Student: The target is an IS200/IS605 family transposase from Mycobacteroides abscessus, or possibly one domain of it: MDVRTAGPVVYSLQVQLIFTLKHRRGVFTQELLDRCEQVIGAICRIYGSELREFHGSADHVRLVVHHPPTVAISRLANNIQVISARRLRQEFPEHNLWSPSYFAATCGEPLATMAEYVEQHRRQRPP

The starting design is a 92-residue minibinder: MDRLRELLREFLDDDVDDDEVEDAVRLFRIALRGPPPGSSIVVVGPNYAILVRIEGGTVVEVARFNGRDYDPDSPLARRLLEALREEYARQQ

In silico complex, binder last:
């Protein structure tokens, strides 16, 4: 477990996220990936989090993010996708939005916390 | 050839369309390349979440959340577990 935080916090949690491009209409260029990293890093900081690793490929990105326990992973992931798509579209209008599905993984932490969060959201949405 | 795709379509049933199934297939193929042992993995879609747990270098559990019906001991859940296990092994 990595103990790190953006402020005076005793600990932070680590999550790995993968976002893929919807419809595969284009591929990431290095220029787009560099900008994507910058934009996502700024979004993470707004949510009290830190982008620790960014790995881009032609059709997906893999992130390692450190976040405080008060930040819900699904909220972080959704906000990263929505805000980055909006910002990147302004600079690179030919590229697709993210697929609405994403991957999340925690290392050393039980996924029960994430599963409980997903279960809480299920109760607030129709089946 | 695409057993994972067919099983995911069946596992997710009416909650997803074909594009969402393809998104899930792609995510699993990417995601299973790198998780270390002891990782807990979730693939989250608009109307579902699939939990996968990896221990001892293999997939040991698959579960669905945000679905209508879930039985981890069902034949479908077991077949999906085996398909994910094969995909994980192939990526290592």
């Amino acid at each position: 477990m990595d103990v790190r935080t953006a402020g005076p916090v005793v600990y932070s949690l680590q999550v790995q996220l993968i976002f893929t491009l919807k419809h595969r209409r284009g591929v990431f260029t290095q220029e787009l990936l560099d900008r994507c990293e910058q934009v996502i890093g700024a979004i993470c900081r707004i949510y009290g989090s830190e982008l620790r690793e960014f790995h881009g490929s032609a059709d997906h990105v893999r992130l390692v993010v450190h976040h405080p326990p008060t930040v819900a992973i699904s909220r972080l992931a959704n906000n990263i996708q929505v805000i980055s798509a909006r910002r990147l579209r302004q600079e690179f209008p030919e590229h697709n939005l993210w697929s609405p599905s994403y991957f999340a993984a925690t290392c050393g932490e039980p996924l029960a916390t994430m599963a409980e969060y997903v279960e809480q959201h299920r109760r607030q949405r129709p089946p | 050839m695409d057993r994972l795709r067919e099983l995911l379509r069946e596992f997710l049933d009416d909650d997803v369309d074909d594009d969402e199934v393809e998104d899930a297939v792609r995510l699993f193929r990417i995601a299973l390349r790198g998780p270390p042992p002891g990782s807990s993995i979730v693939v989250v879609g608009p109307n579902y979440a699939i939990l996968v747990r990896i221990e001892g270098g293999t997939v040991v559990e698959v579960a669905r959340f945000n679905g209508r019906d879930y039985d981890p001991d069902s034949p479908l859940a077991r077949r999906l577990l085996e398909a994910l296990r094969e995909e994980y092994a192939r990526q290592q």

Where do they meet?

Tutor: The binder's first strand pairs with the target strand carrying Tyr102 and Ala104. Its second helix lies across target Ile18, Thr20 and Phe103, while its sheet faces a target helix bearing Leu111, Met114 and Val118. All structures here are predicted, and each effect on binding reflects a computed interface score rather than an experiment.

Student: What happens if we change binder leucine 27 to tryptophan and valine 42 to tyrosine?

Tutor: That mutant is far inferior by the score, with no reliable placement on the target. Leu27 in the second helix normally nestles against target Ile18, Thr20, Ser101 and Tyr102, and Val42 in the first strand against target Met114. Either larger ring might crowd the interface.

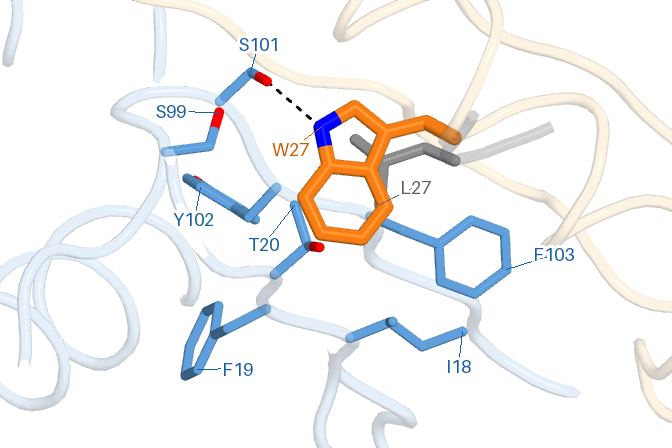
Leucine 27 to tryptophan near target Ile18, Thr20 and Tyr102, with the old side chain gray, the new one orange and target residues blue. In every panel, a dashed line is a polar contact in that particular model; the text goes by what most predictions agree on, which may be fewer bonds.

Student: And valine 42 to histidine?

Tutor: It is superior by the score and becomes the working design. His42 keeps the backbone hydrogen bond to target Ala104 but loses the packing against Met114, so the contacts don't explain the gain.

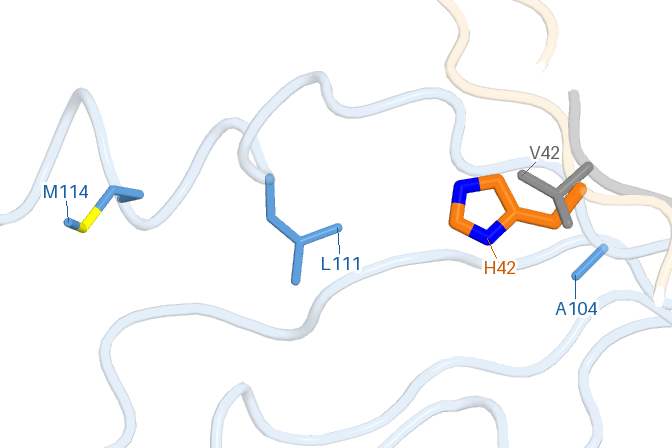
Valine 42 to histidine, with target Ala104, Leu111 and Met114.

Student: What about alanine 31 to valine, arginine 33 to lysine and glycine 45 to isoleucine?

Tutor: The score rates this far inferior to the working design, and its docking is uncertain. In the binder's helix, Ala31 ordinarily rests on target Phe103, while Arg33 has no lasting partner. Strand residue Gly45 skims target Pro100 and Ser101. Branched side chains may need more room than 31 or 45 offers.

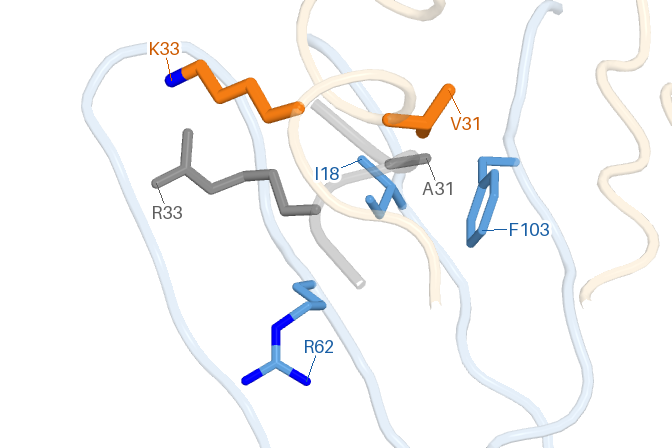
Alanine 31 to valine and arginine 33 to lysine, with target Ile18, Arg62 and Phe103.

Student: Suppose we change proline 36 to glycine and proline 46 to glutamate.

Tutor: The result is inferior by the score. Both are loop positions. Residue 36 makes no stable target contact either way, but Glu46 loses proline's packing against target Pro100. That loss could matter, as could greater loop flexibility.

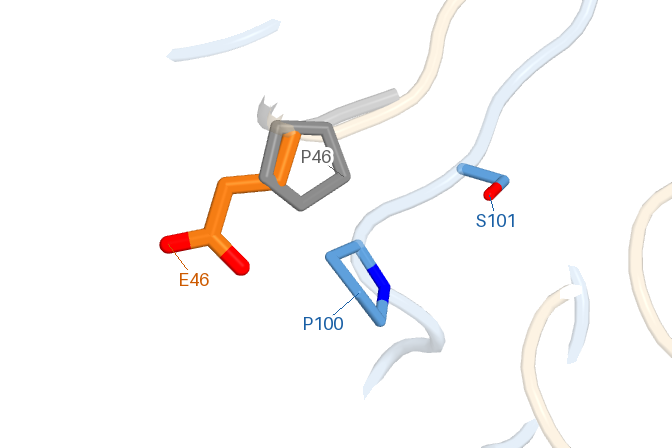
Proline 46 to glutamate, with target Pro100 and Ser101.

Student: How does leucine 27 to tryptophan do alone?

Tutor: Far inferior by the score, again without a dependable binding position. Leu27 fits among target Ile18, Thr20, Ser101, Tyr102 and Phe103. This mutation suffices to upset the prediction, suggesting that the hollow is too small for tryptophan's double ring.

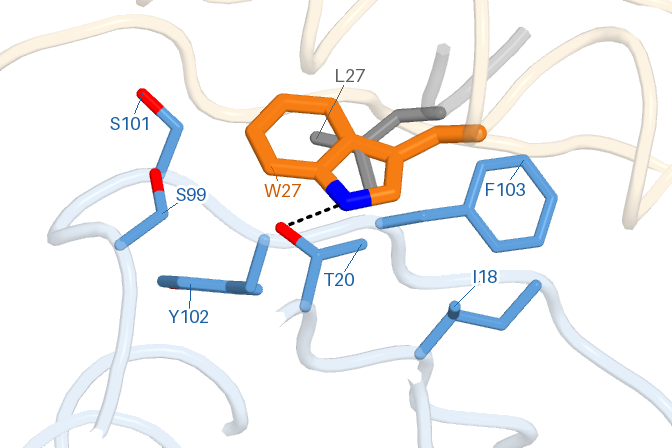
Leucine 27 to tryptophan, with target Ile18, Thr20, Tyr102 and Phe103.

Student: And aspartate 23 to proline with isoleucine 30 to leucine?

Tutor: By the score, the pair is far inferior, and no convincing complex emerges. In the working design, Asp23 hydrogen-bonds to target Ser99, while Ile30 lies against target Ile18 and His60. Proline lacks a polar side chain and can disrupt this helix, making it a suspect, though neither mutation is isolated.

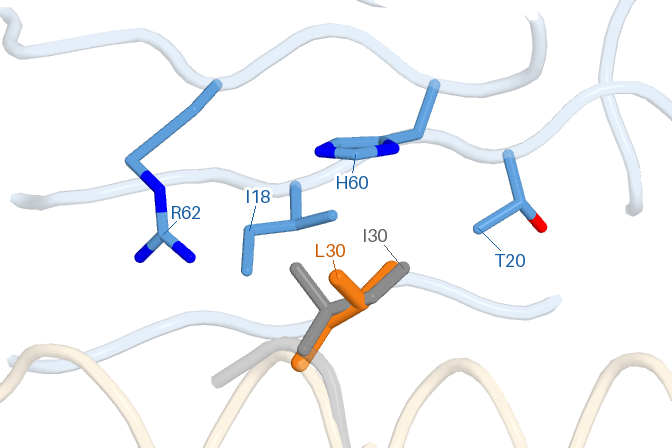
Isoleucine 30 to leucine, with target Ile18, Thr20, His60 and Arg62.

Student: What about isoleucine 30 to arginine with alanine 31 to serine?

Tutor: This is far inferior by the score, and its placement is unreliable. Both mutations put polar groups where the helix meets hydrophobic target Ile18 and Phe103. Arginine would also bring positive charge near target Arg62, which hydrogen-bonds to the backbone of binder residue 30. Either mismatch could contribute.

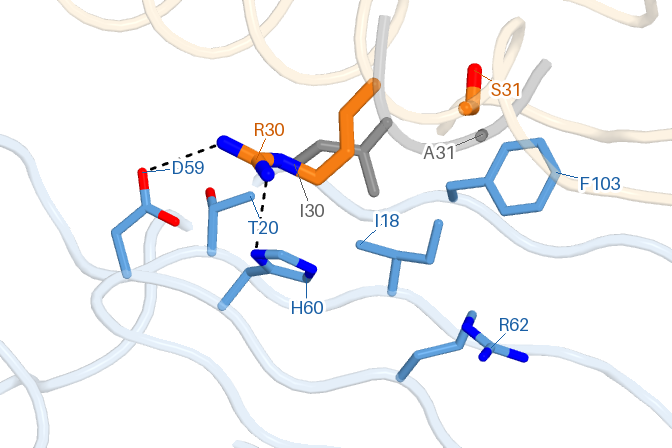
Isoleucine 30 to arginine and alanine 31 to serine, with target Ile18, Arg62 and Phe103.

Student: Take histidine 42 to alanine and phenylalanine 65 to arginine.

Tutor: The score finds it superior, so both mutations enter the working design. Ala42 keeps the backbone bond to target Ala104 and restores packing against Met114. In the third strand, Phe65 has no regular contact, whereas Arg65 grazes target Ala115 and Glu119, whose negative charge may suit it. Binder Ile41 also gains packing against target Ala105. The credit cannot be divided.

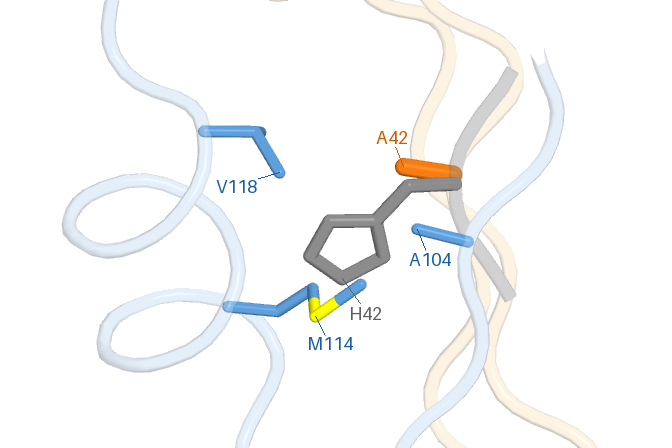
Histidine 42 to alanine near target Ala104, Met114 and Val118, with the old binder overlaid on the new pose.

Student: What does aspartate 23 to asparagine do?

Tutor: It is about level by the score and isn't kept. The neutral amide hydrogen-bonds to target Thr20 in place of Ser99. Binder Arg26 gives up its own hydrogen bond to Thr20 and gains a salt bridge with target Asp59. These exchanges seem to balance.

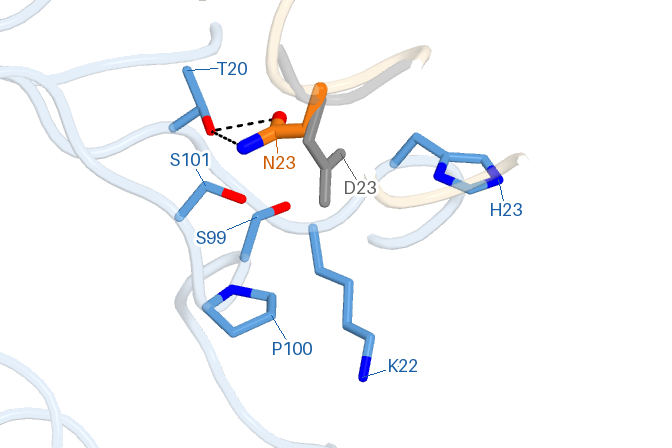
Aspartate 23 to asparagine, with target Thr20, Ser99 and Ser101.

Student: And alanine 31 to valine, arginine 33 to histidine and valine 44 to tyrosine?

Tutor: Together they are far inferior by the score. Val31 still meets target Phe103, and His33 remains unengaged. In the first strand, Tyr44 keeps its backbone bond and packing with target Tyr102 but loses valine's contact with Val118. The ring may fit poorly, although Val31 appears in both this and an earlier inferior mutant.

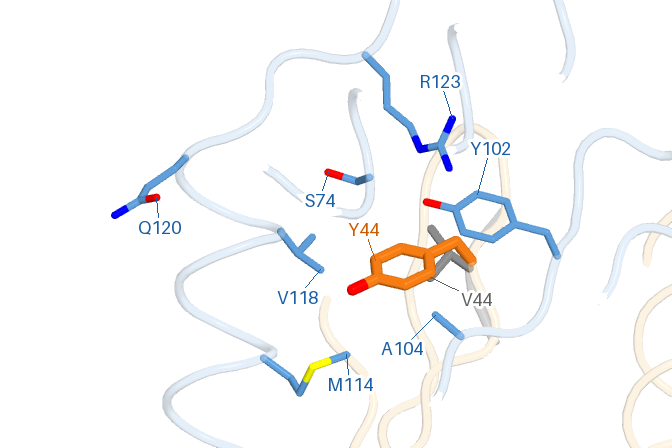
Valine 44 to tyrosine, with target Tyr102, Met114 and Val118.

Student: How about valine 52 to alanine?

Tutor: The score is essentially unchanged, and Val52 stays. Either side chain at this second-strand position only brushes target Leu111, so it probably contributes little directly.

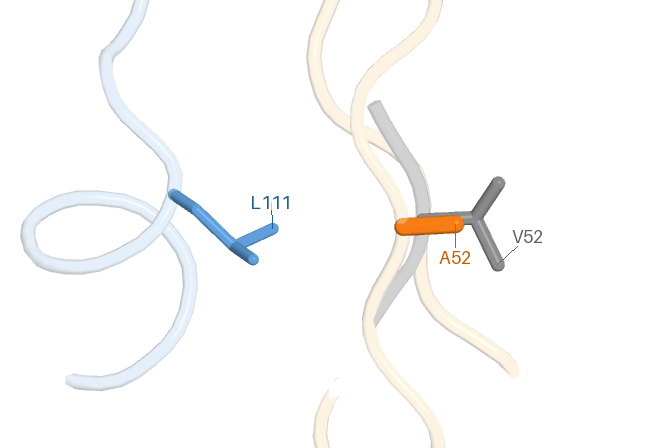
Valine 52 to alanine, with target Leu111.

Student: What of alanine 42 to tryptophan with glycine 45 to leucine?

Tutor: That comes out inferior by the score. Trp42 keeps the backbone bond but trades target Met114 for Ile73, Ala104 and Thr106, while Leu45 just grazes target Ser101. The binder shifts, and its Leu27 leaves target Thr20. Extra bulk along the strand may be displacing it.

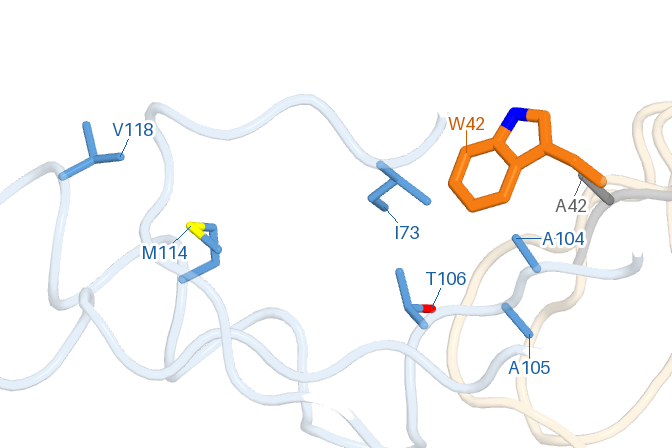
Alanine 42 to tryptophan, with target Ile73, Ala104, Thr106 and Met114.

Student: And leucine 51 to phenylalanine?

Tutor: It roughly ties by the score, so Leu51 remains. From the second strand, leucine contacts target Leu111 and Ala115, and phenylalanine also reaches Met114 and Val118. This hydrophobic face seems to have room for a ring, without rewarding the extra contact.

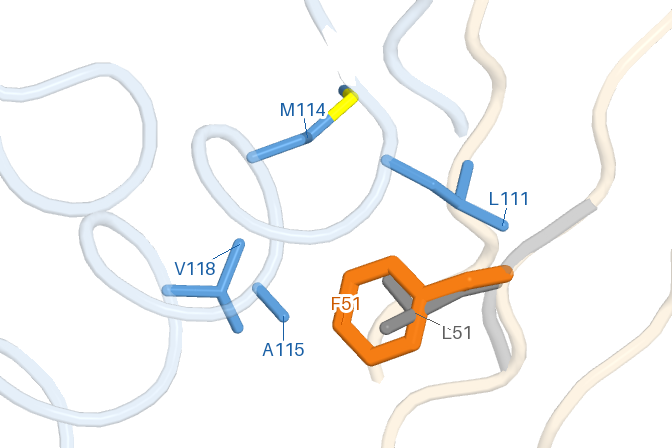
Leucine 51 to phenylalanine, with target Leu111, Met114, Ala115 and Val118.

Student: Consider alanine 42 to phenylalanine, valine 44 to glycine and proline 46 to alanine.

Tutor: By the score, that is inferior. The backbone pairing survives, but the binder moves. Phe42 meets target Tyr102 instead of Met114, Gly44 loses the packing against target Tyr102 and Val118, and Ala46 leaves target Pro100. Strand pairing apparently needs side-chain support.

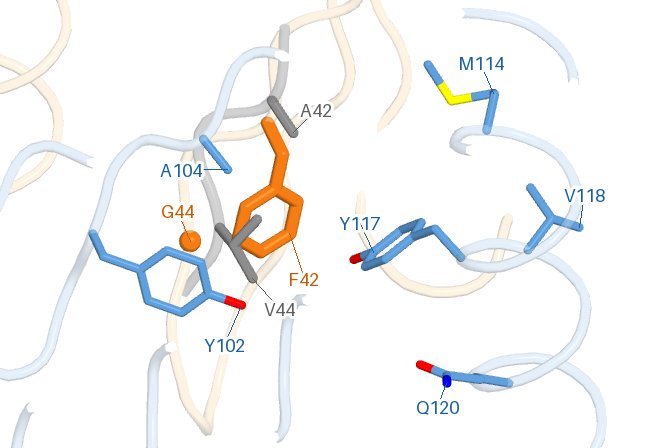
Alanine 42 to phenylalanine and valine 44 to glycine, with target Tyr102, Met114 and Val118.

Student: What about aspartate 23 to asparagine, glycine 38 to aspartate and isoleucine 41 to methionine?

Tutor: This combination is superior by the score and becomes the working design. Asn23 exchanges target Ser99 for hydrogen bonds to Thr20 and Ser101. Binder Glu20 also bonds to Ser101, and Arg26 forms the salt bridge with target Asp59. Loop residue 38 keeps its backbone bond to target Gly108, and strand residue 41 still covers target Phe103 and Ala105. Asn23 alone makes little difference, so the gain probably involves the other mutations, though their contacts don't reveal how.

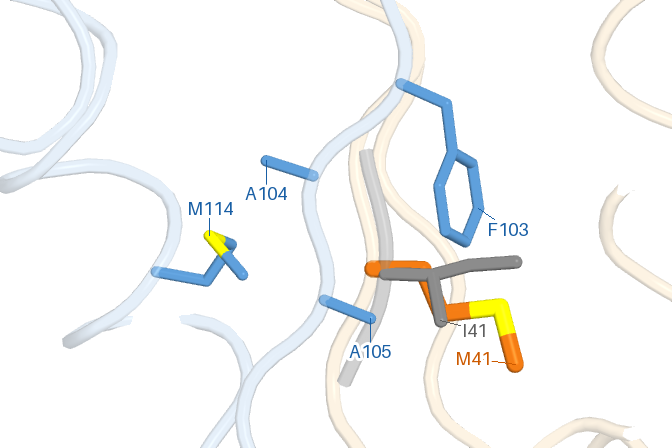
Isoleucine 41 to methionine, with target Phe103, Ala104, Ala105 and Met114.

Student: And isoleucine 30 to leucine with methionine 41 to glycine?

Tutor: The two designs are comparable by the score, so neither mutation is kept. Leu30 preserves the contacts with target Ile18, His60 and Arg62, strengthening the suspicion of Pro23 earlier. Gly41 only skims target Phe103 and Ala105, so that packing may be dispensable, or offset by binder Leu51 reaching target Met114.

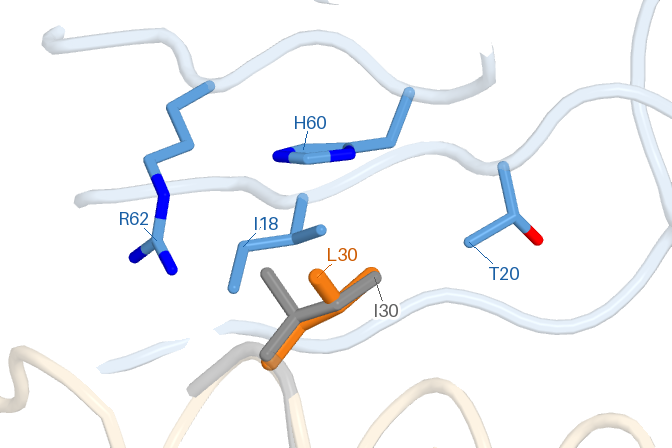
Isoleucine 30 to leucine, with target Ile18, Thr20, His60 and Arg62.

Student: What happens with arginine 26 to leucine and alanine 31 to glutamine?

Tutor: The score marks it inferior. In the helix, Leu26 still touches target Thr20 but cannot make arginine's salt bridge with Asp59 or hydrogen bond to the Leu21 backbone. Gln31 still meets target Phe103. The lost polar links are a plausible cause, though glutamine may contribute.

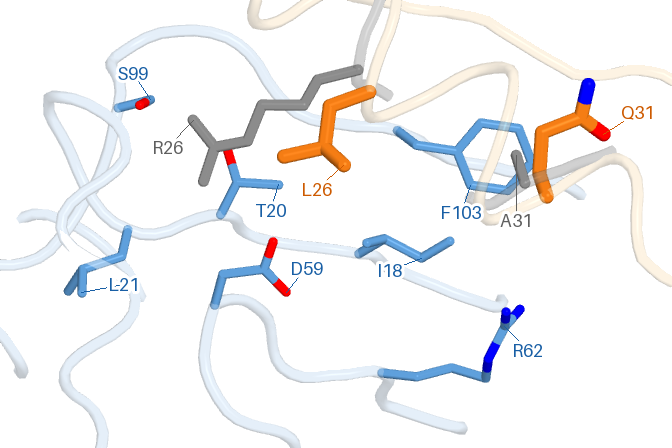
Arginine 26 to leucine and alanine 31 to glutamine, with target Thr20, Leu21, Asp59 and Phe103.

Student: And aspartate 19 to asparagine with glutamate 61 to aspartate?

Tutor: That mutant is inferior by the score. Helix residue 19 only brushes target His23 either way. In the third strand, the shorter Asp61 loses glutamate's packing against target Leu111. The binder shifts, and its Pro36, Asp38 and Ser40 lose contacts along target Cys107 to Glu109. Glutamate's reach may help steady that end.

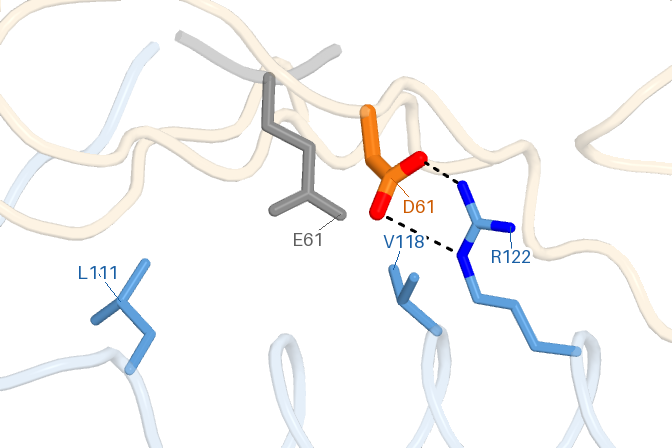
Glutamate 61 to aspartate, with target Leu111, Val118 and Arg122.

Student: Which design is best overall?

Tutor: The working design with Asn23, Asp38, Met41, Ala42 and Arg65: MDRLRELLREFLDDDVDDDEVENAVRLFRIALRGPPPDSSMAVVGPNYAILVRIEGGTVVEVARRNGRDYDPDSPLARRLLEALREEYARQQ

It is far superior to the start by the score. Its interface is confidently predicted, with binder Arg65 forming a salt bridge to target Glu119.

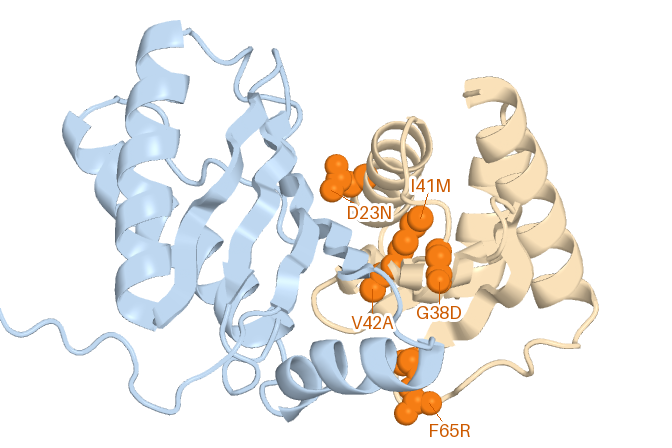
The final complex, with the target pale blue, the binder pale orange and side chains differing from the start as orange spheres.

Student: So what does this target want from a binder?

Tutor: The predictions favor a strand whose residues 40, 42 and 44 pair through their backbones with target Thr106, Ala104 and Tyr102, supported by compact Ala42 and Val44, with Gly45 and Pro46 following. On the helix, they favor Leu27, isoleucine or leucine at 30, and small Ala31 against target Ile18 and Phe103. Around these, they favor asparagine or aspartate at 23 for hydrogen bonding, Arg26 toward target Asp59, Arg65 toward target Glu119, and Glu61 against target Leu111. Binder positions 41, 51 and 52 appear more forgiving.

The clearest thing to avoid is tryptophan at 27. Proline at 23, positive charge at 30, larger residues at 31 or 45, and bulky aromatics at 42 or 44 also look unfavorable, though that evidence comes only from combined mutations.